# Mutating an antibody against an HPt domain

A methionine on a target helix stands out at this site, where both chains of the starting antibody Fv lean against it. The target is an HPt domain-containing protein from Acidobacteriota.

Target: MAGLLPVLDPRPLQDLLDMGAEPGLVQELIGLLKEDVPPRILTLEKALGAADEGLSVQEAHQLKGATANLGLQRFADLAGRIEEGAREGRWEEARELVEALPAAYSEALAALLAAFPES

Starting design: VH: EVQLVQSGAEVKKPGASVKVSCKASGYTFTNHVMHWVRQAPGQGLEWIGGIFIRRGESYYRRKFQGRVTMTADTSTSTVYMELSSLRSEDTAVYYCARGLDTSEGLEREVDYWGQGTLVTVSS VL: DVQVTQSPSSLSASVGDRVTITCRSSQSVDDSDGSYTFSWYLHKPGKAPQLLIYDDSYRASGVPDRFSGSGSGTDFTLTISSLQPEDFATYYCLQIGLLPLTFGQGTKVEIK

Here is the predicted structure of the unmutated complex.
Amino acid sequence: MAGLLPVLDPRPLQDLLDMGAEPGLVQELIGLLKEDVPPRILTLEKALGAADEGLSVQEAHQLKGATANLGLQRFADLAGRIEEGAREGRWEEARELVEALPAAYSEALAALLAAFPES
Amino acid sequence: EVQLVQSGAEVKKPGASVKVSCKASGYTFTNHVMHWVRQAPGQGLEWIGGIFIRRGESYYRRKFQGRVTMTADTSTSTVYMELSSLRSEDTAVYYCARGLDTSEGLEREVDYWGQGTLVTVSS
Amino acid sequence: DVQVTQSPSSLSASVGDRVTITCRSSQSVDDSDGSYTFSWYLHKPGKAPQLLIYDDSYRASGVPDRFSGSGSGTDFTLTISSLQPEDFATYYCLQIGLLPLTFGQGTKVEIK
């Protein structure tokens, strides 16, 4: 299922550029992603290990929303599946899924930088 | 407590400009996009554009490009929307609306709204 | 631009009725790819719009559980399971999957 989604849909960021945003905004959004996502993955891993439903759902939801807004469909799908698992008490499934987030993040970042390079 | 307090009603003639302010409180101003939405009499809601506060970068629905400017003053936590070359069809209530937290990226949903500012354009 | 068609435009209902409002987008903004697609707002005359449902199906803080949102693909639904006197208002959906953001035209819910 996740392998059928593109790593990146460029439309969300291209739409901003088409509406008058300067390329610097896109680079700042990528920078925010680089600062925020890795530590949030670590927090989510800990929350899932502790079976903390509130924190697990909150962190997974934030990861899904932030990455979906940038068109990172494959990562966002994985984060959404973790959120659903945590909300429904499927802890073993969610813990297995979160192990894939670091690699999914690396793939997503590479795709973003390829599509929207710094000048 | 999140609050968005807008400037008062305006009456303008066609061809003039209007500048509506929206003062935010109760949250970290630079962590959110501010959106502007309007409602003409008897009509639905229409999104105008948004401003990424941290950079002061704006993006506008194509219909409004060239006539609208959105700016932010972080020292007063205030966003401004200026609409120029006003026409009678610009008569509407104008709302600022806070986007969700942008610390992890750009958010498109709005959660808190200002009280609205009626702008009337009449000859 | 994604066009959003909201139906019905108006309806008359009694307290206690189940009310269903739908929005259909002109192209898929489906969250099966991880995107959030729609939010729902209540708007009363003289007041600011109020967020009811965000990220397709999540109730905003303080919103009663008689409000629920669902849907996928191009079709999204707001349901009020048992209409209350305070629920008479105009309801709007907002598609959030693609820019520009687009509202449905609204559904006015009136007392019968």

All structures and binding effects here are computed, and none is measured. Antibody residues carry the prefix H: (heavy) or L: (light), while target residues, such as that methionine, M19, have none. Numbering runs sequentially along each chain and follows no antibody scheme.

## Step 1

Problem: H:Y59 rests against L16 and M19, while L:Y54 only grazes H61. What follows from Y to I at position H:59 together with Y to N at position L:54?

Solution: Predicted binding is essentially unchanged, and the starting design remains the running best. H:I59 keeps both contacts and adds A21, while L:N54 has no lasting partner. Isoleucine probably covers this nonpolar patch about as well as tyrosine, and L:54 has little contact to lose.

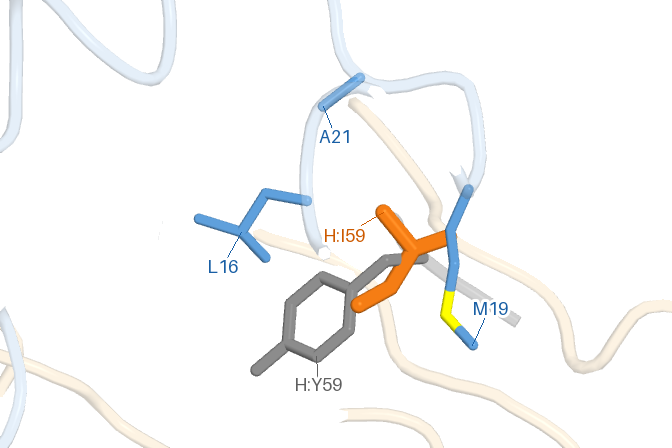
Y to I at position H:59, with the old side chain gray, the new one orange, and target residues L16, M19 and A21 blue. Only one of the repeated predictions is pictured each time, with dashes for its possible hydrogen bonds; the text follows the consensus of the predictions, so the two can differ.

## Step 2

Problem: L:G97, in CDR-L3, makes no consistent contact with the target. What does G to Y at position L:97 do?

Solution: The mutation is predicted to improve binding greatly and joins the running best. L:Y97 lies against D9 and P12 and hydrogen bonds to D9 and Q73, while neighboring L:L98 also meets P12. Tyrosine seems to fill unused space, offering a flat ring to the proline and a hydroxyl to polar groups.

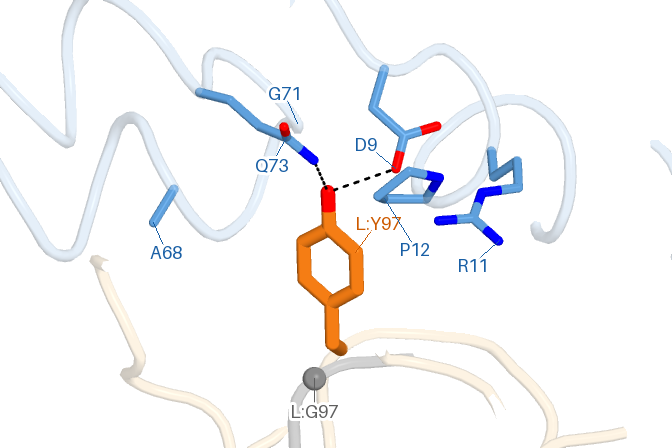
G to Y at position L:97, with target residues including D9, P12 and Q73.

## Step 3

Problem: H:L106, in CDR-H3, touches L29 and N69, and L:Y97 engages D9, P12 and Q73. How does the design fare with L to S at position H:106 and Y to L at position L:97?

Solution: The pair is strongly disfavored by the calculation and is dropped. No reliable bound arrangement emerges, so new contacts cannot be assigned. Serine offers less nonpolar surface than leucine, and leucine lacks tyrosine's hydroxyl. Either loss, or both, could be responsible.

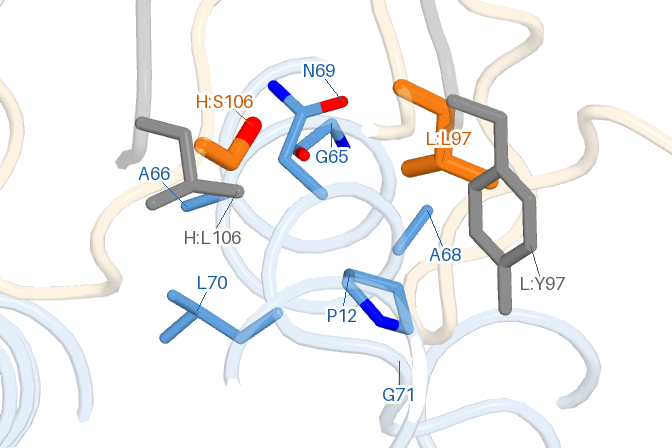
L to S at position H:106 and Y to L at position L:97, overlaid on the earlier pose, with target residues including P12, A66 and N69.

## Step 4

Problem: L:Y97 covers P12 and hydrogen bonds to D9 and Q73. What is the effect of Y to Q at position L:97 alone?

Solution: This variant is predicted to bind far worse, so tyrosine stays. L:Q97 hydrogen bonds to the backbone of A68 but keeps none of the old contacts, and L:Y36 parts from A68. Hydrogen bonding ability alone is apparently insufficient, and the ring's shape and reach probably matter.

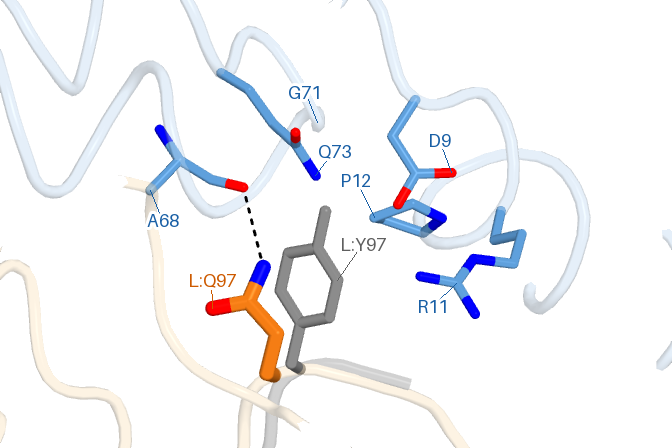
Y to Q at position L:97, with target residues including D9, P12, A68 and Q73.

## Step 5

Problem: In CDR-H2, H:F52 sits against L25, E28 and L29, while H:R55 lies along G24 and L25 and forms a salt bridge with E28. What happens with F to V at position H:52 and R to H at position H:55?

Solution: Predicted binding is sharply reduced, and neither mutation is kept. H:V52 loses steady contact. H:H55 touches L25 and hydrogen bonds to E28, but the salt bridge is gone, as is one from H:R54 to E28. Lost aromatic packing and lost charge pairing are both plausible causes, which this step cannot separate.

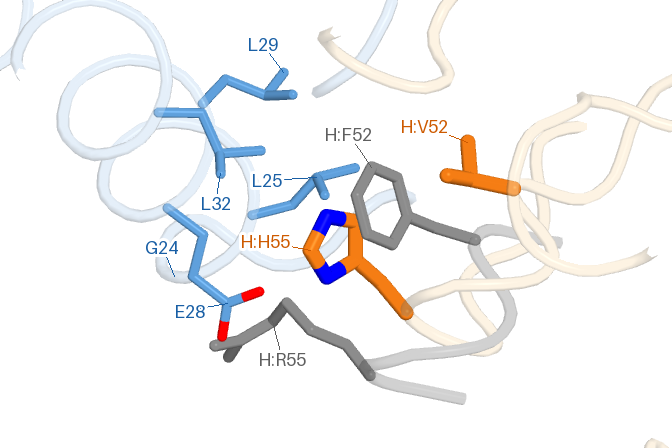
F to V at position H:52 and R to H at position H:55, with target residues G24, L25, E28, L29 and L32.

## Step 6

Problem: H:S103, in CDR-H3, just brushes D36. How does S to T at position H:103 compare?

Solution: The calculation shows no real preference, and serine stays. H:T103 also only brushes D36, although L:Q27 gains a hydrogen bond to R11 elsewhere. The added methyl group seems to find little to rest on.

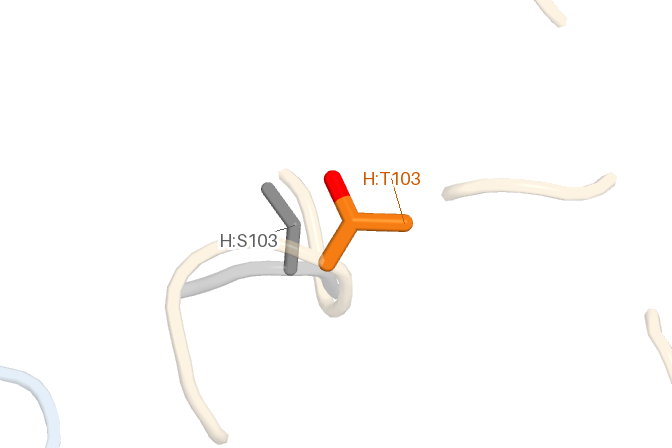
S to T at position H:103, with no target residue near enough to draw.

## Step 7

Problem: L:P100, in CDR-L3, leans on M19. What comes of P to L at position L:100?

Solution: Predicted binding is improved, giving a new running best. L:L100 reaches D15 and L16 as well as M19, and the antibody shifts on the target. H:T102 and H:L106 now meet L32, and H:E107 hydrogen bonds to Q62. In exchange, H:F52 leaves L29, and H:Y59 and H:Y60 release M19. The gain may come from the larger nonpolar side chain, the shifted fit, or both.

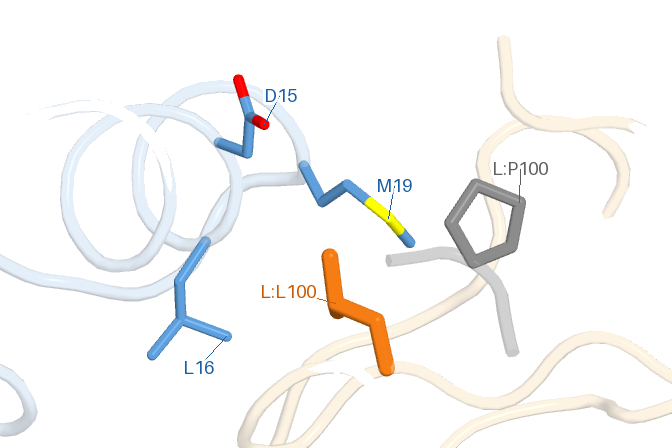
P to L at position L:100, with the old binder overlaid on the new pose beside target residues D15, L16 and M19.

## Step 8

Problem: H:R55 now rests against G24 and E28. What results from R to Y at position H:55?

Solution: The variant is inferior by the score, so arginine remains. H:Y55 touches and hydrogen bonds to E28 but loses G24. A positive side chain may suit this acidic neighbor better, even though H:R55 shows no salt bridge in the current pose. The histidine variant in step 5 is consistent with that reading.

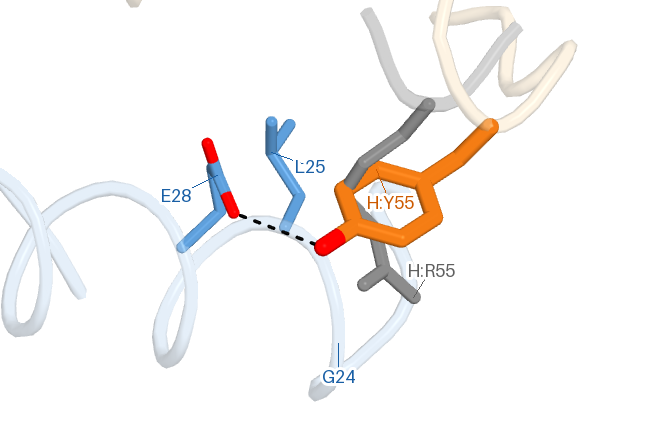
R to Y at position H:55, with target residues G24, L25 and E28.

## Step 9

Problem: L:L99, in CDR-L3, contacts L16 and L25. What does L to G at position L:99 bring?

Solution: The mutation is predicted to impair binding severely and is discarded. L:G99 holds no stable contact, H:E57 leaves L25, and L:Y97 loses the hydrogen bonds it now makes to D15 and the R11 backbone. Removing the side chain probably uncovers nonpolar surface and loosens the loop that positions the tyrosine.

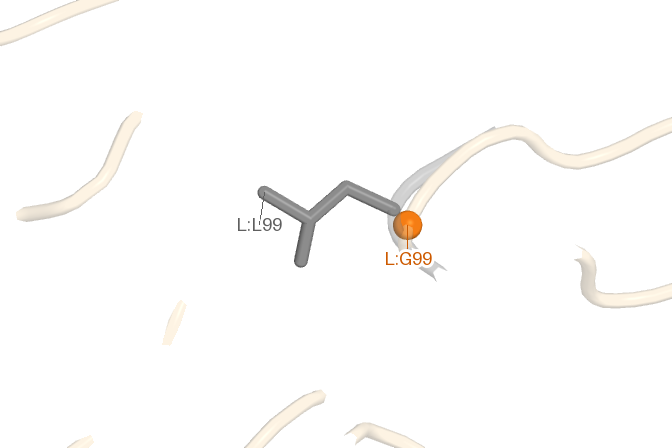
L to G at position L:99, with the old binder overlaid on the new pose and no target residue near enough to draw.

## Step 10

Problem: L:S28, in CDR-L1, has only marginal contact with R11. How does S to Q at position L:28 fare?

Solution: Predicted binding stays about the same, and the running best stands. L:Q28 finds no regular partner, and L:Y97 loses its hydrogen bond to the R11 backbone. Position L:28 appears too peripheral to contribute much.

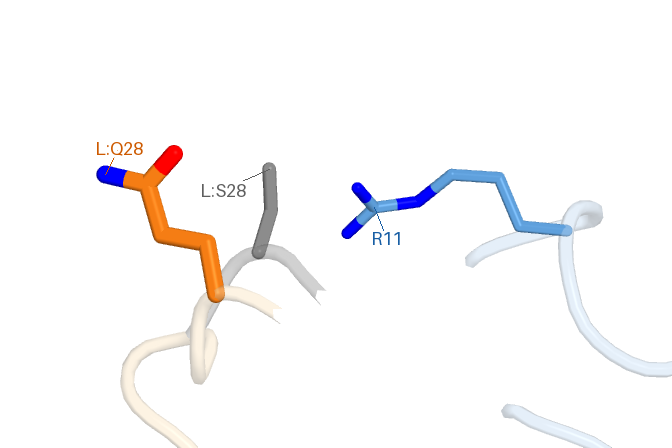
S to Q at position L:28, with target residue R11.

## Step 11

Problem: H:R108, in CDR-H3, touches and hydrogen bonds to N69, and L:D55, in CDR-L2, hydrogen bonds to H61. What follows from R to N at position H:108 with D to L at position L:55?

Solution: By the score, the variant is far inferior and is set aside. H:N108 still touches N69 and L:L55 touches H61, but both hydrogen bonds vanish. New ones from L:S35 to D9 and Q73 evidently do not compensate. These polar target residues may need polar bonds as well as contact, though neither mutation can be blamed individually.

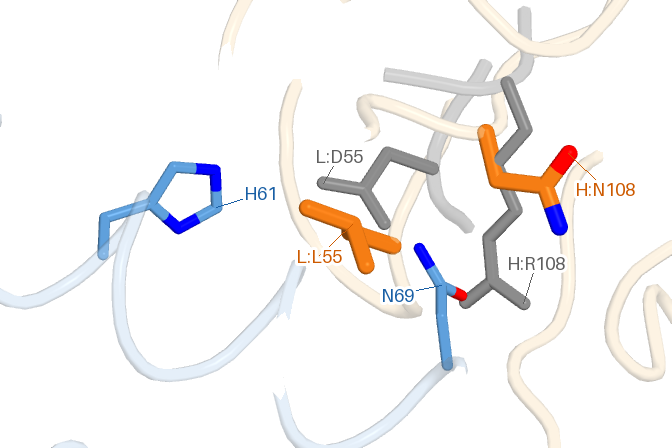
R to N at position H:108 and D to L at position L:55, with target residues H61 and N69.

## Step 12

Problem: H:E107, in CDR-H3, hydrogen bonds to Q62. What is the effect of E to H at position H:107?

Solution: The variant is predicted to bind about equally well and is not carried forward. H:H107 rests on Q62 without the hydrogen bond, while the H:G105 backbone gains one to D36. The bond to Q62 therefore looks dispensable or easily offset.

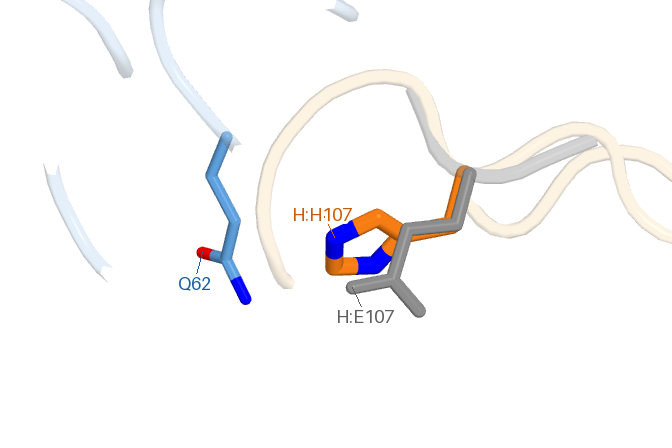
E to H at position H:107, with target residue Q62.

## Step 13

Problem: H:E107 hydrogen bonds to Q62, and L:G34, in CDR-L1, skims A68 and N69. What happens with E to K at position H:107 plus G to H at position L:34?

Solution: The pair is favored by the calculation, and both enter the running best. H:K107 has no persistent contact and L:H34 only grazes A68, so their own contacts do not explain the gain. Elsewhere, L:D55 settles against H61, and L:Y58 hydrogen bonds to E83 and R87. The benefit may be indirect, and neither mutation can take sole credit.

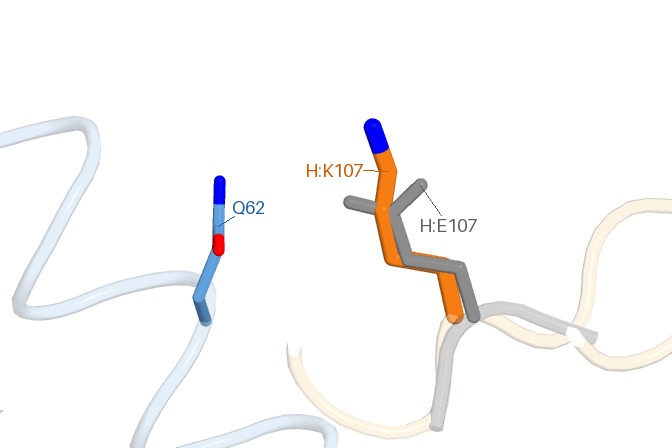
E to K at position H:107, with target residue Q62.

## Step 14

Problem: L:S28 is still just within reach of R11. What does S to F at position L:28 do?

Solution: Predicted binding is effectively unchanged, and serine is retained. Despite its large ring, L:F28 merely brushes R11. Together with step 10, this suggests a tolerant position at the rim of the interface.

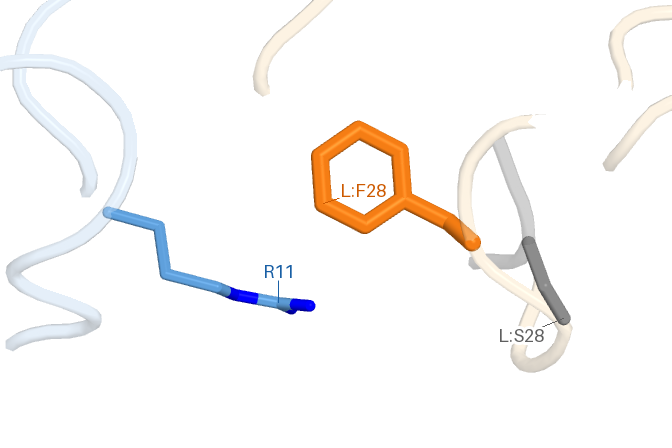
S to F at position L:28, with target residue R11.

## Step 15

Problem: H:L106 nestles against L32 and A66, and its backbone hydrogen bonds to N69. What results from L to D at position H:106?

Solution: This variant is predicted to bind worse, so leucine stays. H:D106 keeps A66 but loses L32 and the backbone bond, and H:R108 also loses its hydrogen bond to N69. A short, charged side chain is probably costly to bury on this nonpolar patch, a reading compatible with the polar serine in step 3.

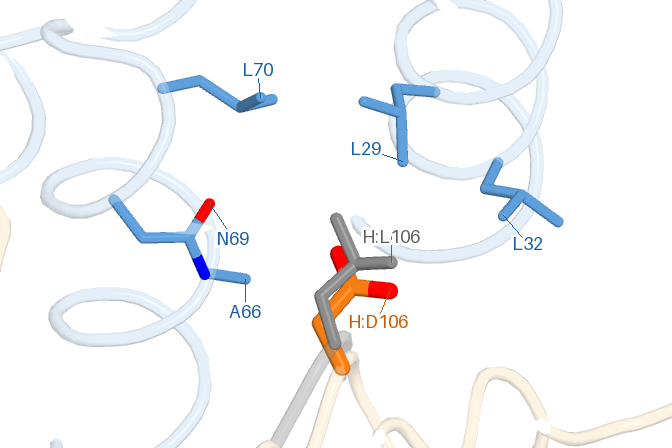
L to D at position H:106, with target residues L29, L32, A66, N69 and L70.

## The final design and its lessons

The overall best is the design from step 13, which is predicted to bind far better than the start. It carries G to Y at position L:97, P to L at position L:100, E to K at position H:107 and G to H at position L:34.

Final design: VH: EVQLVQSGAEVKKPGASVKVSCKASGYTFTNHVMHWVRQAPGQGLEWIGGIFIRRGESYYRRKFQGRVTMTADTSTSTVYMELSSLRSEDTAVYYCARGLDTSEGLKREVDYWGQGTLVTVSS VL: DVQVTQSPSSLSASVGDRVTITCRSSQSVDDSDHSYTFSWYLHKPGKAPQLLIYDDSYRASGVPDRFSGSGSGTDFTLTISSLQPEDFATYYCLQIYLLLLTFGQGTKVEIK

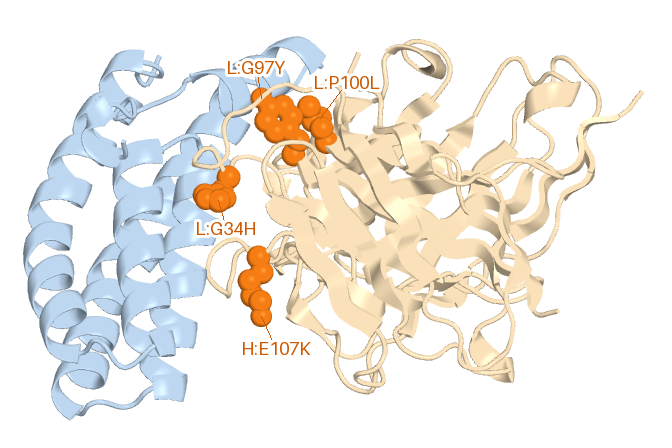
The whole final complex, with the target pale blue, the binder pale orange, and side chains that differ from the start as orange spheres.

The predictions favor a CDR-L3 that covers the target helix from P12 to M19. That means tyrosine at L:97, whose final partners are P12 and D15, and leucines at L:99 and L:100, against L16 and M19. They also favor a nonpolar side chain at H:106, facing L32 and A66.

Around this core, they favor arginine at H:55 beside E28. Evidence from paired mutations also supports an aromatic H:F52 on L25, and hydrogen bonds from H:R108 to N69 and from L:D55 to H61. H:K107 and L:H34 are supported only as a pair.

The calculations argue against removing the ring at L:97, stripping the side chain from L:99, putting an acid at H:106, or giving up the polar partners of E28, H61 and N69. The mutations tried at the rim positions L:28 and H:103 make little predicted difference.